Side chains at the interface between a minibinder and a DUF6265 protein

We begin with a minibinder of 67 residues that has no reliably predicted position on its target, a DUF6265 domain-containing protein from Bacteroidota. Every structure and every verdict on binding here is computed, and none has been checked by experiment.

The target sequence: MKLPFITLFLVAIITGIQAQNISKETTSNFEKLSWLTGTWNRTNVKPGRTAHERWEMAGKYEMKGYGISMKEKDTAFVEKIRLVIKDDHIWYVADVPENKEPVYFKLTTITADGFTCENPAHDFPKRIDYKLNGNKLTATISAGDKAMTYLFERK

The starting binder: MPENISREEFDALLADPELRVVKLLRIPGSLKFQAADGREYFYIGDRDEVAAMYAALLQKRREQQQQ

Backbone model:
């Protein structure tokens, strides 16, 4: 019993060294993002199209986002995005199933009404901004002088 | 380095039988792809438009891999 227990401790110590610590600052900042949950209807879409973005909690420190686009009555496209804690940072993750390599944008600014996330190594976008104003949400993707803006209203 | 292309330029690239797509990356509203000659392209647009363009490049790459 005691010899197996000593061996178990060595394995647990090695595994424990790889465990990540999440600071109170990071968890507090993640909780500031709770306003994002729910459904956000796009208001600047082309005629004959509708779109919305839905966010839901998928665990204590994970949010799953779905960008849903429809042409007339049919679902045309679904995008998966996530907000996660990794390495004591919050990440906006664009998940592309076919190529199996997600793109990570680090949240660099978090306020009660928005966030900025960045990936300076990415060609475009390098920056994604979400900004809340009452029941309206603006999402902007940008790099340098180029930008694209998506406008939403809370459902 | 990556060339920002118009929709017309994308349609021309997609129709080009010499284009061989080796890498694809998509963010909501943004598409990046690399040709076998090393040239890189990106397009910015509506999320559903970009998704349809991405799907077309995937199909082109799949057809090229079956040849």

Each variant is made from the working design, the best binder so far, and is judged against it.

1. Binder D48 lies in the second helix, with no partner we can yet assign. What does D48E do to target engagement? Probably nothing much. The longer side chain keeps the same charge, and the binder still finds no definite position. The starting sequence remains the working design.

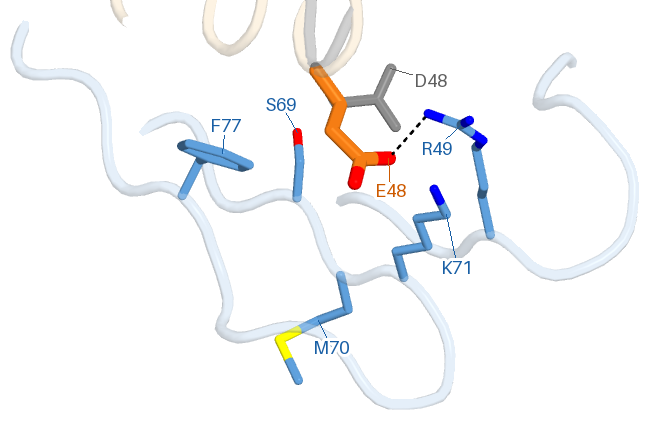
D48E, with the old side chain in gray, the new one in orange, and target residues including R49, S69 and F77 in blue. The close-ups each come from a single predicted structure, whose polar contacts are dashed; the text counts only contacts that most of the models share.

2. If K23E in the first strand joins D48E and A52S in the second helix, all at sites without assigned partners, is the complex more or less stable? More stable, the prediction says, and all three substitutions enter the working design. The binder now settles with its E48 against target R49 and its E23 grazing target K100, while its S52 has no lasting contact. D48E did not suffice alone, but we cannot divide the credit within this combination.

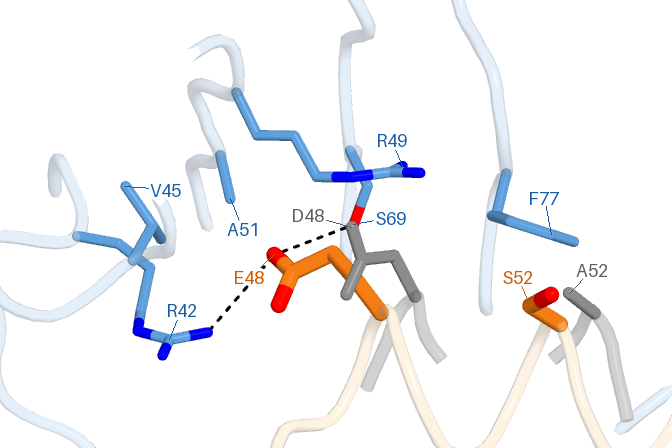
D48E and A52S, shown with target R42, R49, S69 and F77.

3. Binder I44, in the third strand, rests against target F124, K146 and M148. What happens to binding with I44V? It is predicted to improve, and we carry V44 forward. Valine keeps the contacts with target F124 and M148 and gives up K146. The smaller branched side chain may fit this hydrophobic patch more comfortably, though the contacts alone do not explain the gain.

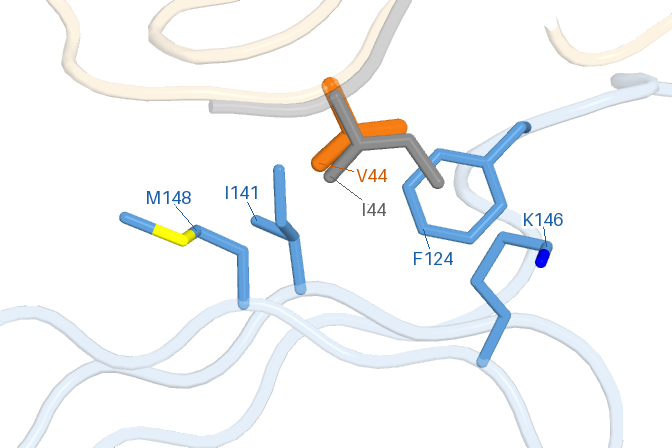
I44V, shown with target F124, I141, K146 and M148.

4. In the second helix, binder Y54 leans on target E98 and hydrogen-bonds to the backbone of E98 and N99, as well as to the N99 side chain. What do you predict for engagement with Y54L? Probably much weaker engagement, so Y54 stays. Leucine only brushes target E98. Binder E23 and L24 gain contacts, while L25 and R26 lose some. Leucine has neither the reach nor the hydroxyl of tyrosine, which likely loosens the hold on this target loop.

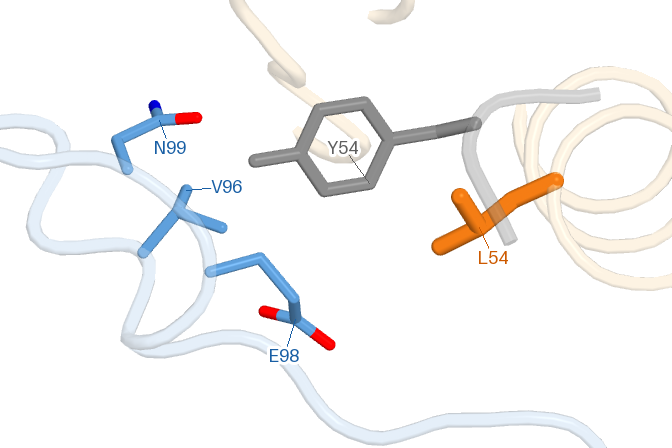
Y54L, shown with target V96, E98 and N99.

5. Binder I27, in a loop, touches target A94, V103 and P125; binder E48 touches target R49 and F77; and binder Y54 holds target E98 and N99. Would I27F, E48D and Y54L together make the complex more or less stable? Far less stable in the model, and none is kept. The binder shifts, bringing its F27 against target E53, E79 and I81. Its D48 forms a salt bridge with target R49 and a hydrogen bond with S69, while its L54 has no steady partner. Y54L was costly alone and may account for much of the loss.

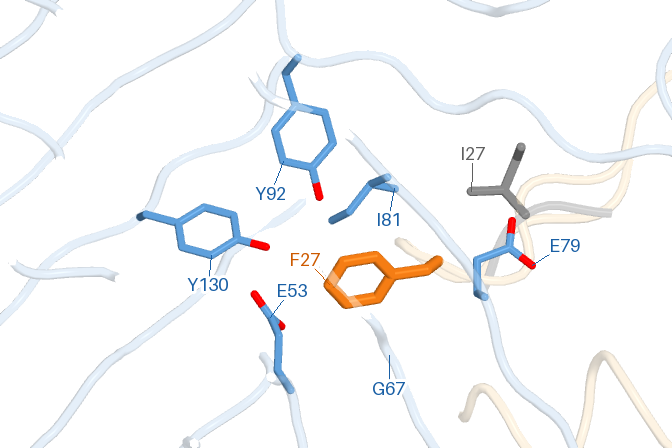
I27F, with the old binder laid onto the new pose, near target E53, E79 and I81.

6. Binder L58, in the second helix, lies against target E98, while binder I27 still meets its hydrophobic patch and binder E48 meets target R49 and F77. What happens to binding if we take I27K, E48T and L58A? Predicted binding gets much weaker, and the working design stands. The variant cannot be placed with any certainty. A charge among nonpolar neighbours, a lost acid beside an arginine and a shortened helix side chain could each contribute.

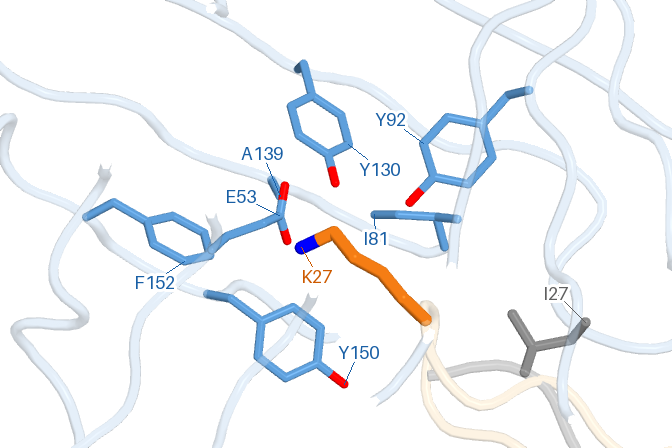
I27K, with the variant laid onto the earlier design's pose, near target E53, I81, Y92 and Y130.

7. Binder N4, in a loop, touches target K146, and binder G29, in the second strand, skims target I141 and Y150. Binder R47, in the second helix, forms a salt bridge with target E53 and rests on Y150, though close to the like charge of target R42. How do N4K, G29S and R47I affect engagement? It is probably far weaker, and we keep none of them. No dependable arrangement emerges. Losing the salt bridge is a plausible cause, but so are crowding at the glycine and placing one lysine near another.

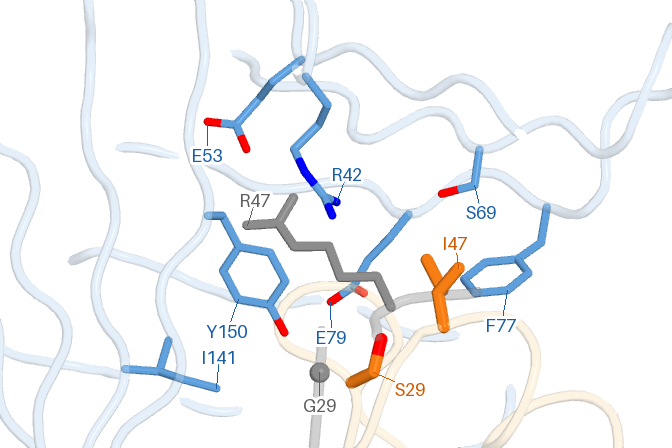
R47I and G29S, shown with target R42, E53, I141 and Y150.

8. Binder G45, in the loop before the second helix, makes a backbone hydrogen bond to target Y150. With G45W, is the complex more or less stable? Much less stable, by prediction, so glycine stays. The binder loses its defined position. The backbone may need to approach the target too closely to admit an indole ring, or may need a turn that glycine makes most easily.

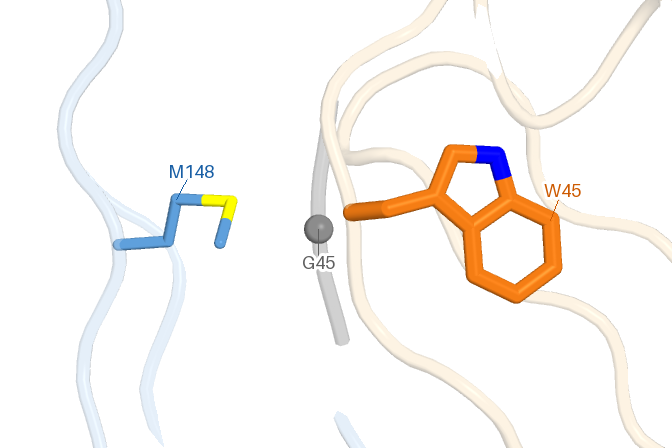
G45W, shown with target M148.

9. Binder P28 sits in the loop before the second strand, against target E79. What happens to binding with P28R? It is expected to weaken, and the substitution is dropped. The binder moves, and its arginine forms a salt bridge with target E53, hydrogen-bonds to Y92 and Y130, and lies along Y92, P125 and I128. Binder E23 gains contacts as L25 and R26 lose some. The new polar bonds may not repay the cost of drawing a charge out of water into partly hydrophobic surroundings.

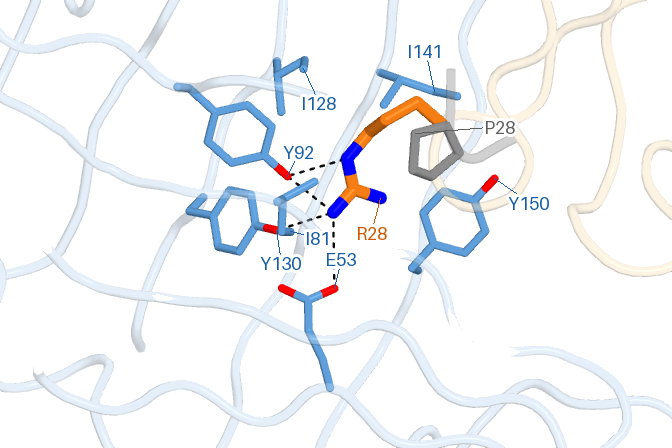
P28R, shown with target E53, Y92, I128 and Y130.

10. Binder N4, near the start of the chain, touches the positively charged target K146. What consequence does N4E have for engagement? Probably weaker engagement, so N4 remains. Glutamate keeps the contact and adds a salt bridge to that lysine, so the contacts do not explain the decline. An exposed charge pair often earns little, because water already accommodates both partners well.

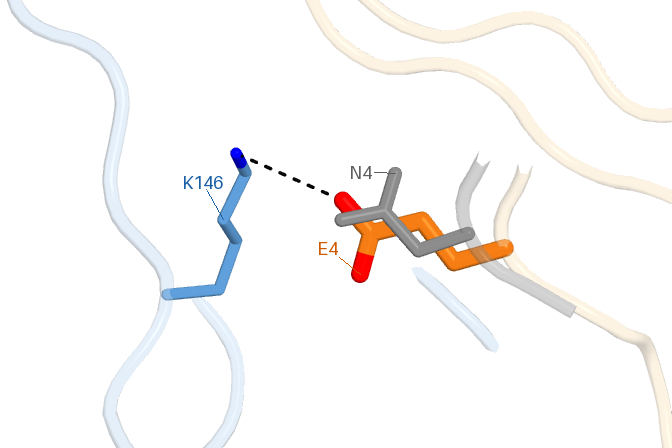
N4E, shown with target K146.

11. Binder G29 makes only glancing contact with target I141 and Y150. If G29Y goes in, is the complex more or less stable? The computed complex is far less stable, and we retain glycine. The binder no longer has a clear placement. Light contact need not mean spare room: the strand may run so near the target that a ring forces the two apart.

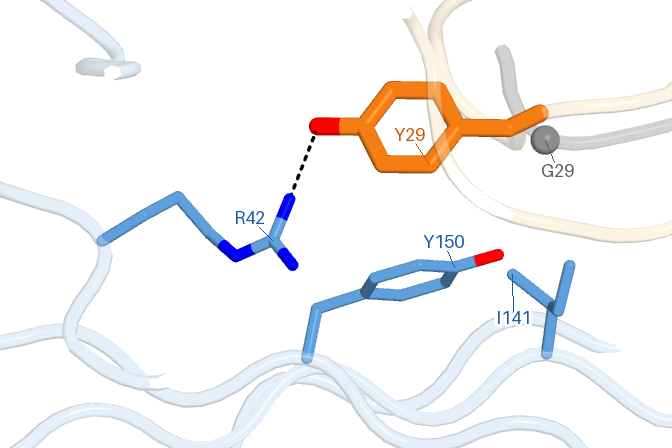
G29Y, shown with target R42, I141 and Y150.

12. Next along the second strand, binder S30 hydrogen-bonds to the backbone of target F124. What happens to binding if we choose S30L? Modelled binding gets weaker, so serine stays. Leucine settles against target F124 and P125, but the hydrogen bond is gone and binder L25 loses touch with target H122. A small, well-placed hydroxyl seems to be worth more here than added nonpolar surface.

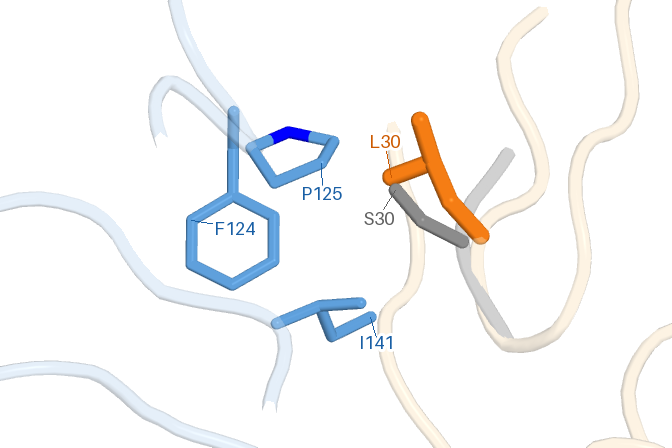
S30L, shown with target F124, P125 and I141.

13. Recall that binder I27 meets target A94, V103 and P125, binder G29 skims target I141 and Y150, and binder Y54 bonds to target E98 and N99. What do I27F, G29R and Y54V do to engagement? They probably weaken it greatly, and the working design is unchanged. The model offers no trustworthy position for this variant. It enlarges the glycine and removes the tyrosine, two kinds of change that hurt on their own, although we cannot separate their effects here.

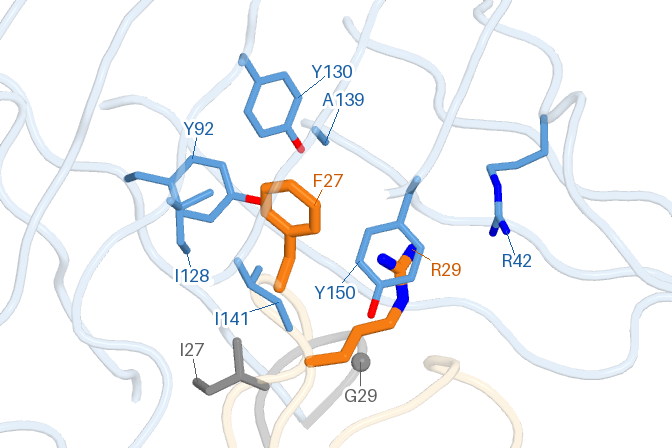
I27F and G29R, with the variant laid onto the earlier design's pose, near target Y92, I128, I141 and Y150.

14. Return to binder G45 and its backbone bond to target Y150. Would G45L leave the complex more or less stable? Far less stable, according to the prediction, and G45 is kept. As with tryptophan, the binder has no settled position. Since an aliphatic side chain also fails, the likely problem is bulk or backbone geometry rather than anything peculiar to an aromatic ring.

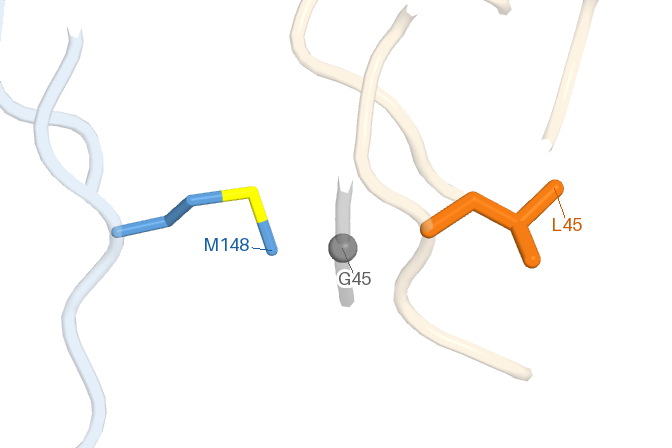
G45L, shown with target M148.

15. Binder L58 rests against the acidic target E98. What happens to binding with L58K? It is predicted to weaken, so leucine remains. Lysine preserves the contact and forms a salt bridge with target E98, but binder Y54, a helical turn away, loses its hydrogen bond to the side chain of target N99. The new charge pair may disturb a more useful arrangement next door.

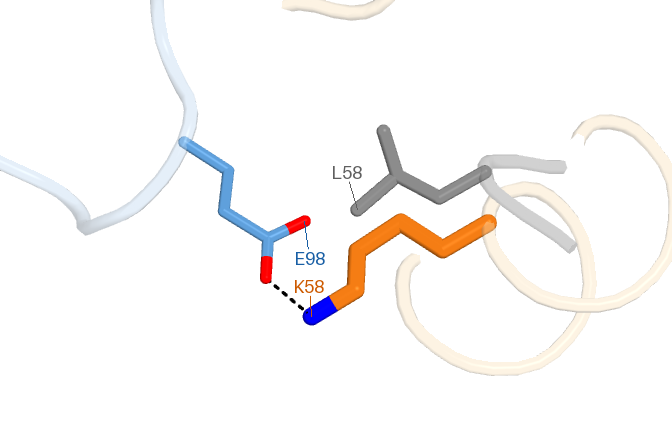
L58K, shown with target E98.

16. Consider again binder P28, in its loop against target E79. What do you predict for engagement with P28L? Probably much stronger engagement, and L28 joins the working design. The binder shifts, and its leucine nestles among target F105, P125, I128 and I141. Binder E23 gains a hydrogen bond to target H122 and binder L24 reaches target V96, while binder L25 and R26 give up earlier contacts. Arginine also replaced the proline and reached this region, yet fared worse, so the gain likely comes from matching a hydrophobic patch with a nonpolar side chain.

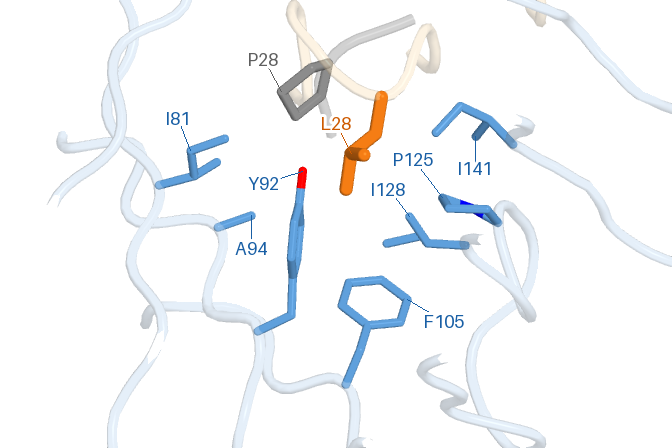
P28L, shown with target F105, P125, I128 and I141.

The best design overall carries K23E, P28L, I44V, D48E and A52S. Its interface is modelled with confidence, and its predicted binding is far better than that of the starting design.

Its sequence: MPENISREEFDALLADPELRVVELLRILGSLKFQAADGREYFYVGDREEVASMYAALLQKRREQQQQ

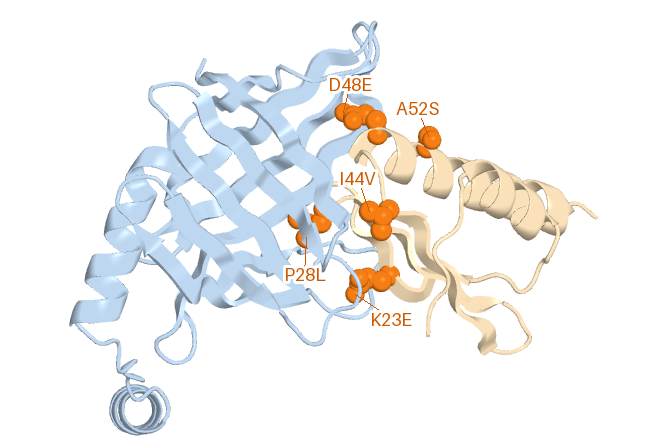
The whole final complex, with the target in pale blue, the binder in pale orange, and side chains that differ from the start as orange spheres.

What, then, does this target want from a binder? The predictions favor aliphatic side chains on its hydrophobic patches: leucine at binder position 28 against target F105, P125, I128 and I141, and valine at 44 against target F124 and M148. Each is supported by a single substitution. Binder I27 lies against target G67, E79 and I81, though it was never changed alone.

Around these, the favored design places polar partners. Binder S30 bonds to the backbone of target F124, and binder E23 to target H122. Binder R26, K32 and R47 pair with acids on the target (E79 and E98, D123, and E53, respectively), while binder D46, E48 and E49 meet target R42 or K46. The individual worth of these charge pairs is not established. Beside target E98, the predictions prefer tyrosine to leucine at binder position 54 and leucine to lysine at 58, although both comparisons precede the shift with P28L, after which only Y54 keeps contact with that residue.

The predictions argue against bulk at binder G29 and G45, arginine at 28, and trading the hydroxyl of binder S30 for leucine. They also warn against trusting a salt bridge for its own sake: N4E, P28R and L58K each add one, and each lowers predicted binding.